Scientist: The target is an HPr-family phosphocarrier protein from Desulfobulbus. Its sequence is: MKTCACDLVVGNRRGVHSRVATRLAGIAAEFGVVLSISRADETVDCSSILDVLALALVEGTNLTLRADGDRAEGALQAALVLLTSQDDS

The starting binder is a nanobody, numbered sequentially rather than by an antibody scheme: QVQLQESGGGLVQPGGSLRLSCAASGRTFSDYAMGWFRQAPGKGREFVASISANGGFTDYTDSVKGRFTISRDNAKNTMYLQMNNLKPEDTATYYCARGRWWYVSSDESSYDHWGQGTQVTVSS

Predicted starting complex, target first:
């Protein structure tokens, strides 16, 4: 099983709100990977939009992003762009 | 062009320790993640450990967790693998590799530059 992981800082000025959380779940599904976000001692699976929202990730939050699956690198790169982008589209 | 050279391999008894080094040429060492892979005779090359470009994030294959420590010194363009409590199943040629990106990966295809390898033999 392939794994890619990194640290990042949330770049979106509105944080990880419902539209961003929905897109994270979509990336996990599209790439067929387990996509995880960790903050401090808490880790959530990005397939759960509600669990992601419960983390209350605001702009400037430090987190760890991990992807597990055959397409882990593509998923990580897509999630990195989404989470570090300052624009809300 | 980046060139990678491993050193520090050798023959050691079970329970012993070795420290591998990987010297990299060029000015861009600190831009890339690095990894260690190994290949035993008759087997495919397998992931051992990876470290992010700034050294802040590491990953290990399960069989070496708690025994091996990857590190890097970006000022010296060098990556290291401290191997403790070595076992016969650790016997392999060890390769250092430079990733295409700054993040860690256990996937061999994420690495685009490879060293020549250094032999580690664990035998009584």
């Amino acid at each position: 099983m392939k794994t890619c992981a990194c640290d990042l800082v949330v770049g979106n000025r509105r944080g990880v709100h419902s539209r961003v959380a929905t897109r994270l779940a979509g990336i996990a599904a599209e790439f067929g990977v387990v996509l995880s976000i960790s903050r401090a001692d808490e880790t959530v699976d990005c397939s759960s939009i509600l669990d992601v929202l419960a983390l209350a990730l605001v702009e400037g939050t430090n987190l760890t992003l991990r992807a597990d699956g055959d397409r882990a690198e593509g998923a990580l790169q897509a999630a990195l762009v989404l989470l570090t982008s300052q624009d809300d589209s | 062009q980046v060139q990678l050279q491993e050193s520090g391999g050798g023959l050691v008894q079970p329970g012993g320790s070795l420290r591998l080094s990987c010297a990299a040429s060029g000015r861009t060492f600190s831009d890339y993640a690095m990894g260690w892979f190994r290949q035993a005779p008759g087997k495919g090359r397998e992931f051992v450990a990876s470290i992010s470009a700034n050294g802040g994030f590491t990953d290990y294959t399960d069989s070496v967790k708690g025994r091996f420590t990857i590190s890097r010194d970006n000022a010296k363009n060098t990556m290291y693998l401290q191997m403790n409590n070595l076992k016969p199943e650790d016997t392999a040629t060890y390769y250092c590799a430079r990733g295409r990106w700054w993040y860690v990966s256990s996937d061999e295809s994420s690495y685009d530059h490879w060293g020549q390898g250094t032999q580690v033999t664990v035998s009584s």

Where is the site?

Colleague: It spans the target's Met1 and Lys2, the strand from Thr3 to Asp7, strand residues Thr64 and Arg66, and a helical face bearing Glu73, Leu76, Gln77 and Leu80. Every structure and change in binding we discuss is computed, not measured.

Scientist: The first candidate changes the nanobody's CDR3, Tyr103 to Asn and Asp107 to Tyr. Might it be expected to bind more poorly?

Colleague: Yes, far more poorly. Tyr103 lies against the target's Cys4 and helix, hydrogen-bonding to Glu73 and Gln77, while Asp107 forms a salt bridge with its Lys2. With both the ring and the charge gone, no reliable pose emerges.

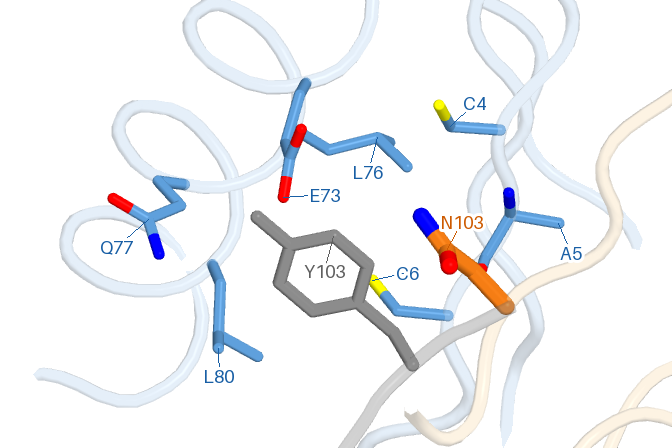
Tyr103 to Asn by the target's Cys4, Glu73 and Gln77, with the old side chain gray, the new one orange and target residues blue. These views use one predicted model apiece and draw its polar contacts as dashes; the text goes by what most predictions agree on, which may be fewer bonds.

Scientist: Judge Phe57 to Leu, in CDR2, with Asp107 to His. Does predicted binding drop?

Colleague: Yes, steeply. Phe57 rests on the target's Ala5 and Thr64, and histidine cannot offer its Lys2 a negative charge. The candidate has no dependable placement, and either mutation could be responsible.

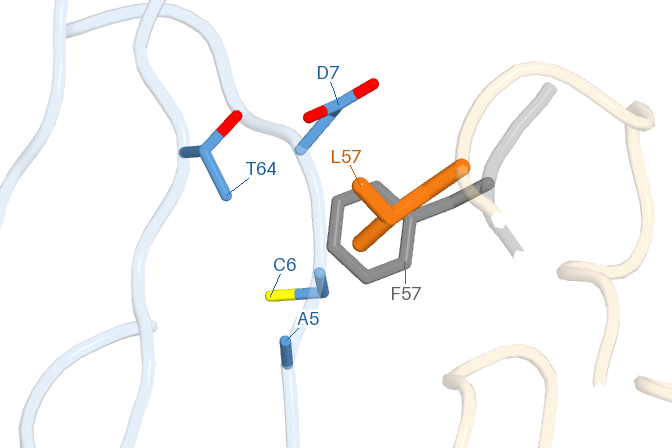
Phe57 to Leu near the target's Ala5, Cys6, Asp7 and Thr64.

Scientist: Up, down or flat for Asp107 to Ser alone?

Colleague: Far down, by prediction, with the pose uncertain. Serine is small and neutral, which suggests that the salt bridge to the target's Lys2 helps anchor CDR3.

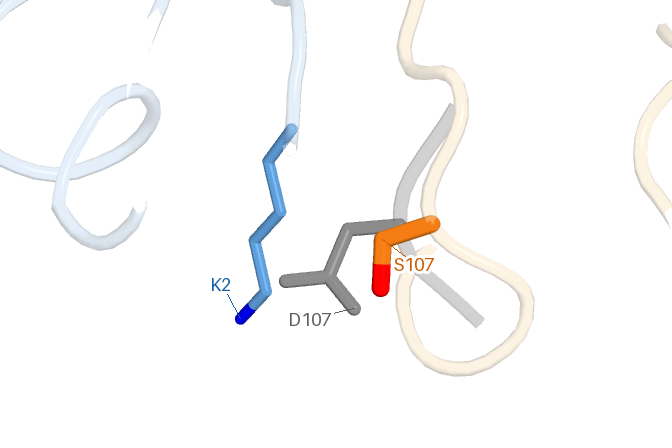
Asp107 to Ser beside the target's Lys2.

Scientist: Is Trp102 to Leu with Tyr103 to Phe worse than the current lead, still our starting design?

Colleague: Yes, it is predicted to be worse. Trp102 covers the target's Cys6 and Leu80. Leucine offers less surface, and phenylalanine lacks tyrosine's hydrogen-bonding hydroxyl. Either could matter, but the modelled pose is too doubtful to tell.

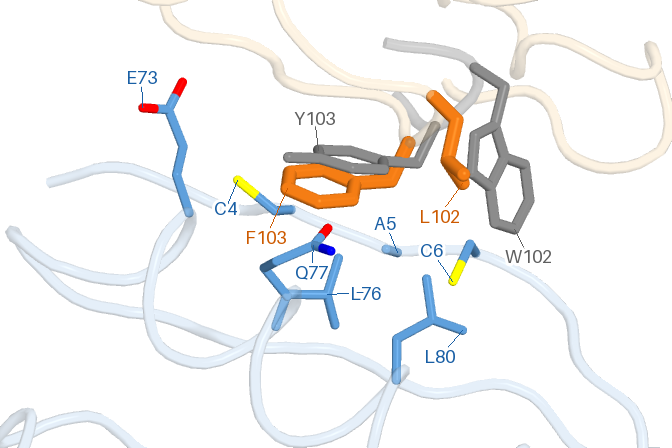
Trp102 to Leu and Tyr103 to Phe near the target's Cys6, Glu73, Gln77 and Leu80.

Scientist: Does Trp101 to Leu make a weaker binder?

Colleague: Yes, much weaker in the prediction, with no trustworthy pose. Trp101 only grazes the target's Glu73 and Gln77, so its contacts don't explain this. Perhaps it supports the shape of CDR3.

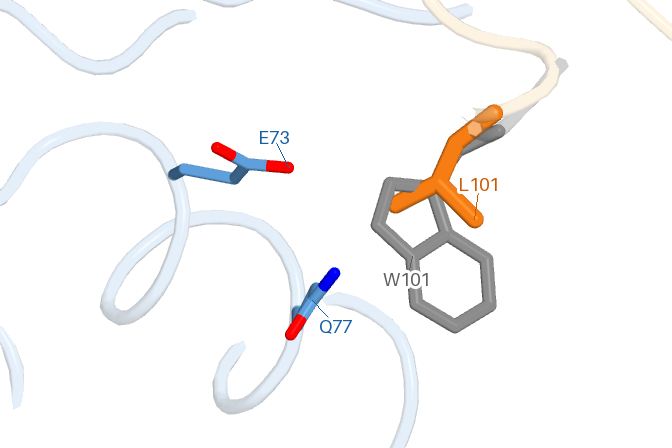
Trp101 to Leu by the target's Glu73 and Gln77.

Scientist: Might Tyr103 to Glu with Asp107 to Asn be expected to bind more poorly?

Colleague: Yes, far poorer binding is expected, and the placement is unresolved. Glutamate would bring a negative charge near the target's Glu73, while asparagine removes the one paired with its Lys2.

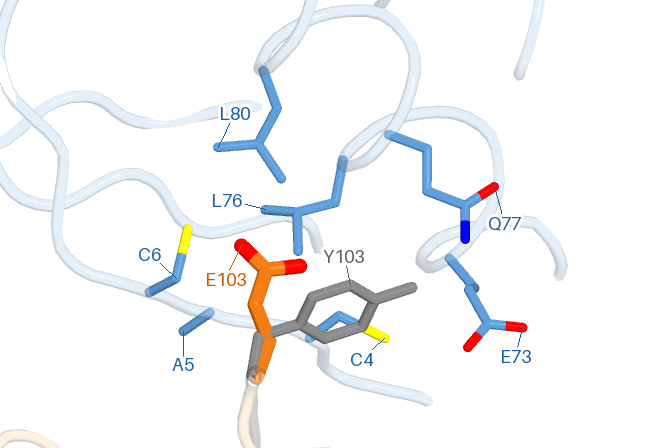
Tyr103 to Glu, laid onto the earlier design's pose, near the target's Cys4, Glu73 and Leu76.

Scientist: Judge Gly56 to Ser with Phe57 to Leu. Does predicted binding drop?

Colleague: No, it climbs sharply, and this becomes the current lead. Gly56 hardly reaches the target's Asp7, whereas Ser56 hydrogen-bonds to it. Leu57 keeps the contacts with the target's Ala5 and Thr64 and adds Cys6 and Asp7, perhaps because a branched chain fits the strand better than a flat ring. The nanobody's Tyr103 now also meets that Cys6.

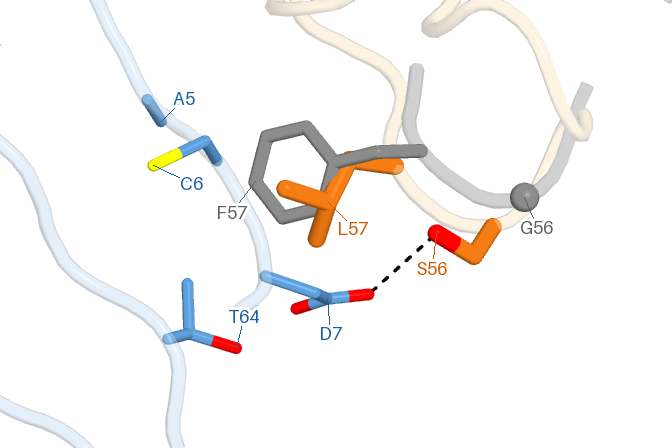
Gly56 to Ser and Phe57 to Leu by the target's Ala5, Cys6, Asp7 and Thr64.

Scientist: From that lead, up, down or flat for Ser105 to Val with Ser106 to Leu?

Colleague: Far down in the model, with no convincing pose. Ser105 brushes the target's Thr3 and Cys4, while Ser106 hydrogen-bonds to the Thr3 backbone, including a main-chain pairing. Bulkier hydrophobic side chains may disturb that arrangement.

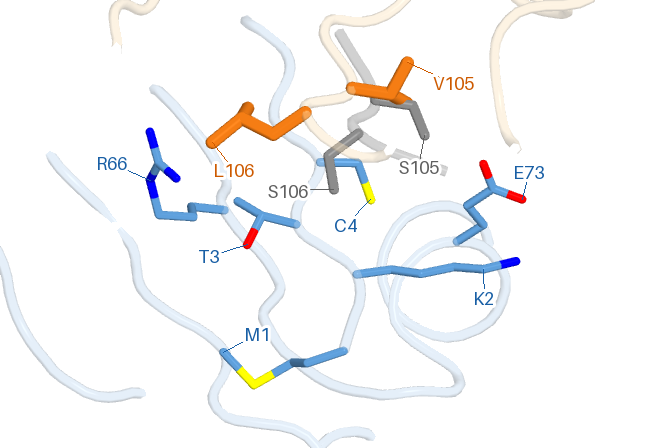
Ser105 to Val and Ser106 to Leu near the target's Lys2, Thr3 and Cys4.

Scientist: Is Met34 to Thr, in CDR1, with Ser106 to Asp worse than the current lead?

Colleague: Yes, it is computed to be worse, though the contacts don't show why. Asp106 keeps the hydrogen bonds to the target's Thr3 and adds packing against Lys2 and Thr3. Position 34 has no stable target contact either way, but it usually points into a nanobody's core, so the cost could be internal.

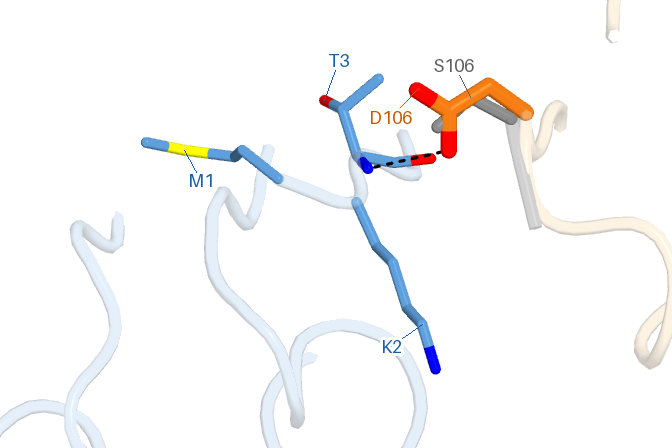
Ser106 to Asp beside the target's Met1, Lys2 and Thr3.

Scientist: Does Asp59 to Glu, in CDR2, with Val104 to Asn weaken binding?

Colleague: Yes, it should be much weaker, and the pose becomes unreliable. Asp59 only skims the target's Thr3 and Arg66. Val104 sits against the target's Ala5 and pairs with its backbone, so it is the likelier suspect.

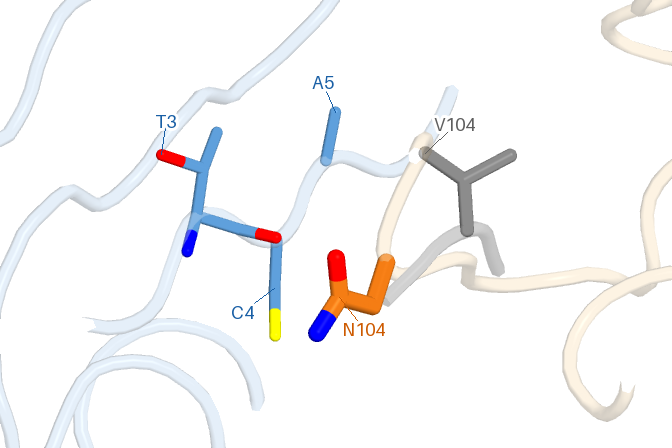
Val104 to Asn by the target's Thr3, Cys4 and Ala5.

Scientist: Might Trp102 to Lys with Ser105 to Val be expected to bind more poorly?

Colleague: Yes, poorer binding is expected. In the current lead, Trp102 touches the target's Cys6, Asp7 and Leu80, but lysine makes no lasting contact. Tyr103 also loses its packing against the target's Gln77. Val105 now leans on the target's Cys4 and Trp101 hydrogen-bonds to its Glu73, apparently without compensating.

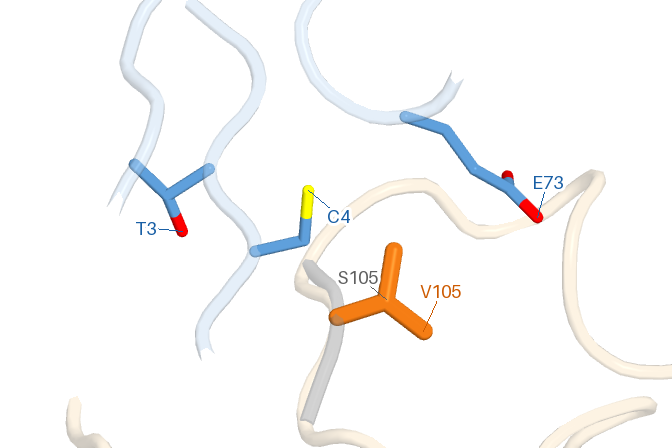
Ser105 to Val near the target's Thr3, Cys4 and Glu73.

Scientist: Judge Leu57 back to Phe, keeping Ser56. Does predicted binding drop?

Colleague: Yes, a long way. The ring retains the target's Ala5 and Thr64 but loses Cys6 and Asp7. This isolates leucine as an important contributor, while Ser56's own share remains unknown.

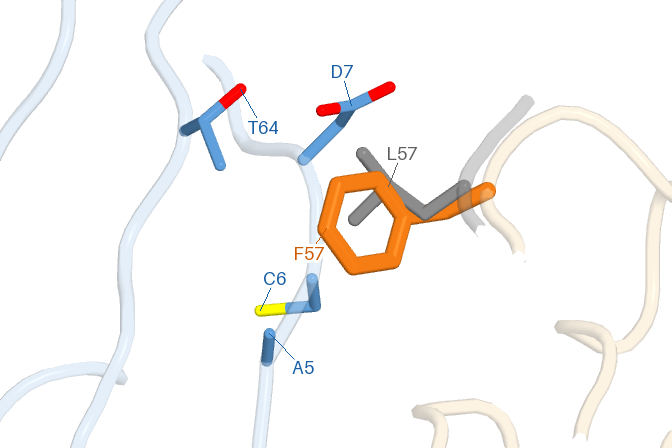
Leu57 to Phe by the target's Ala5, Cys6, Asp7 and Thr64.

Scientist: Up, down or flat for Tyr103 to Asn with Ser110 to Arg?

Colleague: Far down, as computed, and without a credible pose. Both original CDR3 residues hydrogen-bond to the target's Glu73. Arginine could in principle pair with that acid, but may be too long here, and asparagine cannot span strand and helix as tyrosine does.

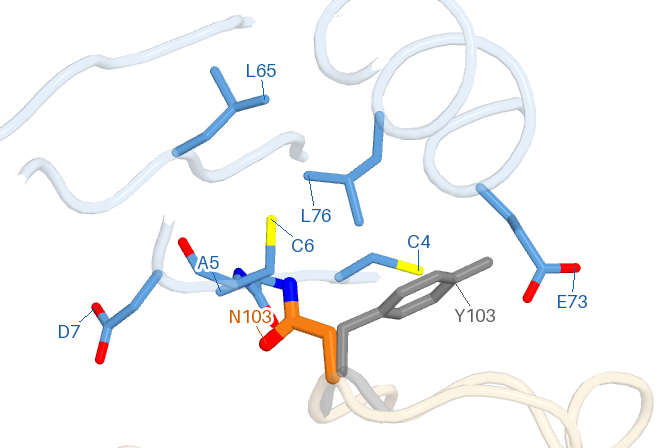
Tyr103 to Asn, laid onto the earlier design's pose, near the target's Cys4, Cys6, Glu73 and Leu76.

Scientist: Is Leu57 to Phe with Asp59 to Gly worse than the current lead?

Colleague: Yes, far worse by prediction. This time the ring reaches the target's Cys6, Asp7 and Thr64 but loses Ala5, so again it seems unable to cover leucine's whole patch. Gly59 gives up light contact with the target's Thr3 and Arg66, and Trp101 gains a hydrogen bond to its Glu73.

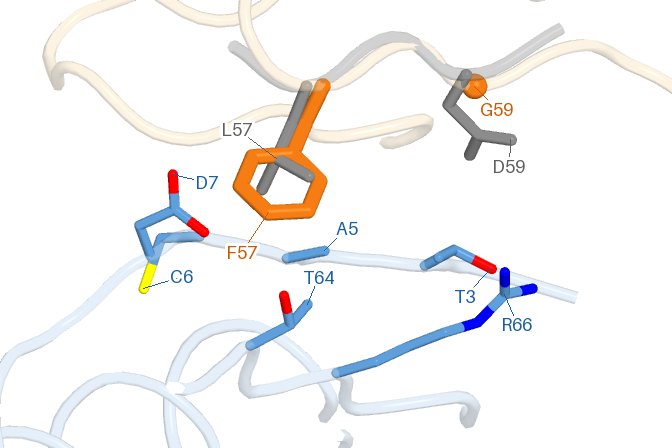
Leu57 to Phe and Asp59 to Gly near the target's Thr3, Ala5, Thr64 and Arg66.

Scientist: Does Val104 to Asn alone make a weaker binder?

Colleague: Yes, predicted binding is much weaker, with no settled pose, so this mutation needs no help from Glu59 to do harm. Valine favors an extended backbone and offers a nonpolar surface, which probably suits pairing with the target's Ala5 better than asparagine does.

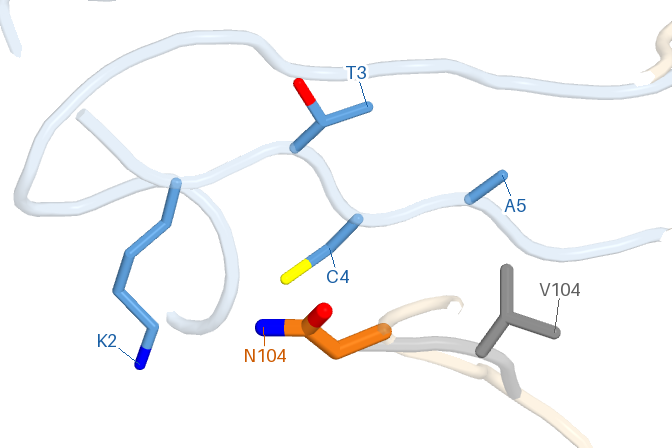
Val104 to Asn along the target's Lys2, Thr3, Cys4 and Ala5.

Scientist: Might Trp102 to Phe be expected to bind more poorly?

Colleague: No, it should bind better, and it becomes the current lead. Phenylalanine keeps the target's Cys6 and Leu80 and no longer touches Asp7. No contact is added, so the reason is uncertain, but the smaller ring may fit this hydrophobic patch more neatly.

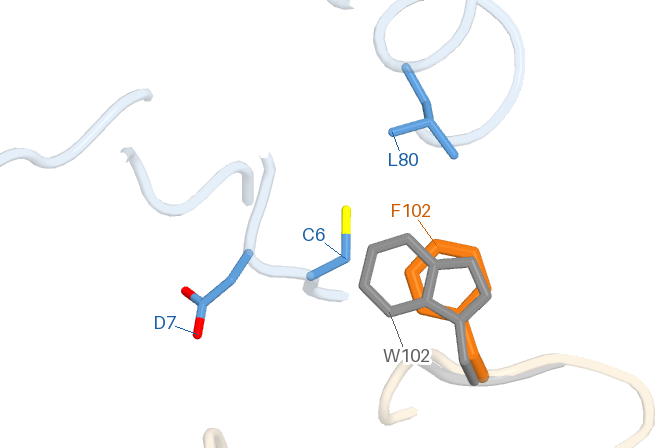
Trp102 to Phe by the target's Cys6, Asp7 and Leu80.

Scientist: On that lead, judge Ser105 to Lys with Ser106 to Thr. Does predicted binding drop?

Colleague: Yes, heavily, and the placement is in doubt. Threonine keeps a hydroxyl, but its extra methyl might crowd the pairing with the target's Thr3. Lysine adds length and positive charge near the target's Lys2. Their effects can't be separated.

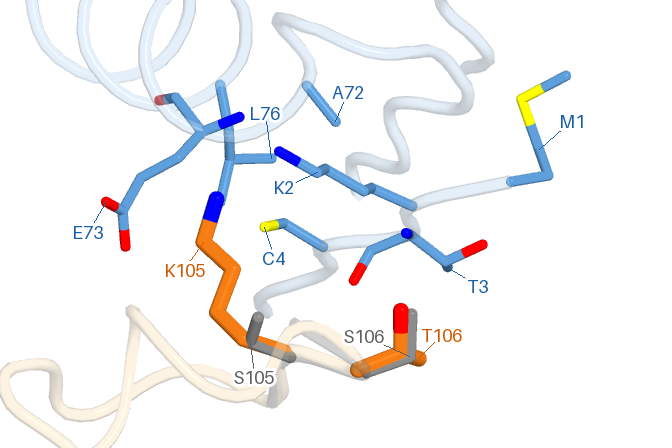
Ser105 to Lys and Ser106 to Thr, laid onto the earlier design's pose, near the target's Lys2, Thr3 and Cys4.

Scientist: Up, down or flat for Tyr103 to Ile with Ser105 to Ala?

Colleague: Down, in the prediction. Isoleucine keeps the target's Cys4, Cys6 and Leu76 but loses Glu73 and Gln77, hydrogen bonds included, which is the likely cost. Ala105 touches as lightly as serine. The nanobody's Trp101 picks up those lost helix residues and Ser106 adds a hydrogen bond to the target's Thr3, seemingly not enough.

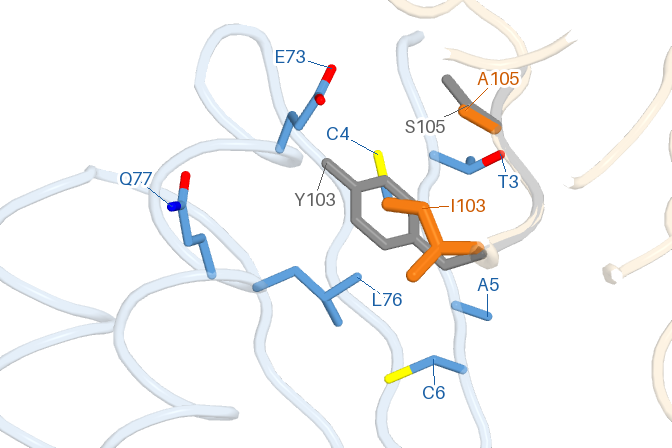
Tyr103 to Ile and Ser105 to Ala near the target's Cys4, Cys6, Glu73, Leu76 and Gln77.

Scientist: Is Asp107 to Gln worse than the current lead?

Colleague: Yes, it is modelled as worse. Glutamine still lies against the target's Lys2 but cannot form the salt bridge. As with serine, the missing charge appears to matter.

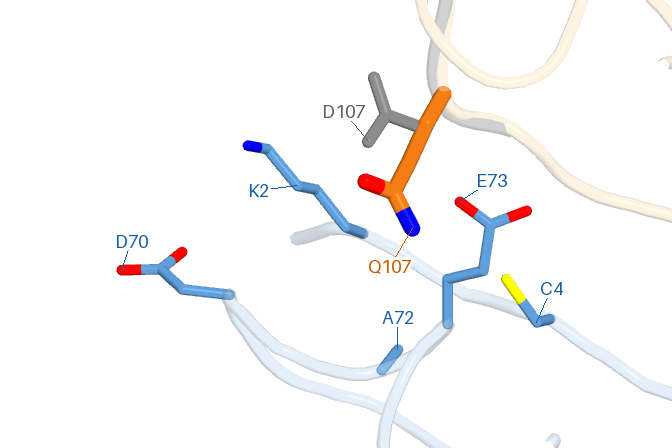
Asp107 to Gln near the target's Lys2, Asp70 and Glu73.

Scientist: Which design is best overall?

Colleague: The one carrying Gly56 to Ser, Phe57 to Leu and Trp102 to Phe. It is predicted to bind far better than the start, with a confidently modelled interface. Its sequence is: QVQLQESGGGLVQPGGSLRLSCAASGRTFSDYAMGWFRQAPGKGREFVASISANGSLTDYTDSVKGRFTISRDNAKNTMYLQMNNLKPEDTATYYCARGRWFYVSSDESSYDHWGQGTQVTVSS

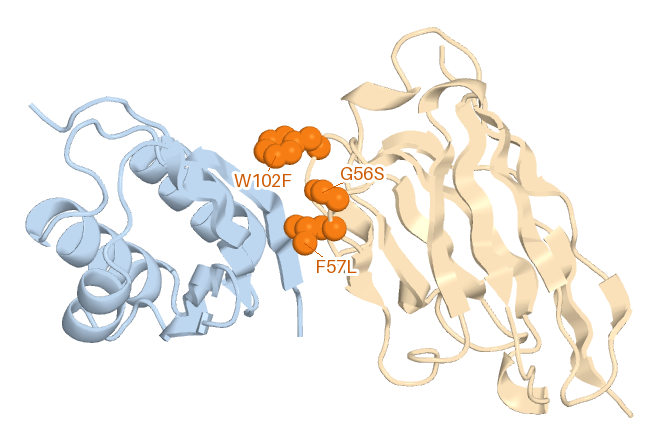
The final complex, with the target pale blue, the binder pale orange and side chains that differ from the start as orange spheres.

Scientist: So what does this target want from a binder?

Colleague: The predictions favor a CDR3 that pairs with the target's first strand, through nonpolar Val104 at Ala5 and small Ser106 at Thr3, with a negative charge at 107 for the target's Lys2. They favor Tyr103, whose ring and hydroxyl link that strand to the target's Glu73 and Gln77, and phenylalanine at 102 over its Cys6 and Leu80. In CDR2, they favor Leu57 across the target's Ala5 to Asp7 and Thor64-side neighbor strand. Ser56 and Ser110 supply hydrogen bonds to the target's Asp7 and Glu73 respectively, though neither is tested alone.

They argue against phenylalanine at 57, asparagine at 104, removing the charge at 107, and swapping Trp101 for leucine despite its slight contact. More tentatively, since those mutations come in pairs, they disfavor replacing Tyr103, putting lysine at 102, or enlarging positions 105 and 106.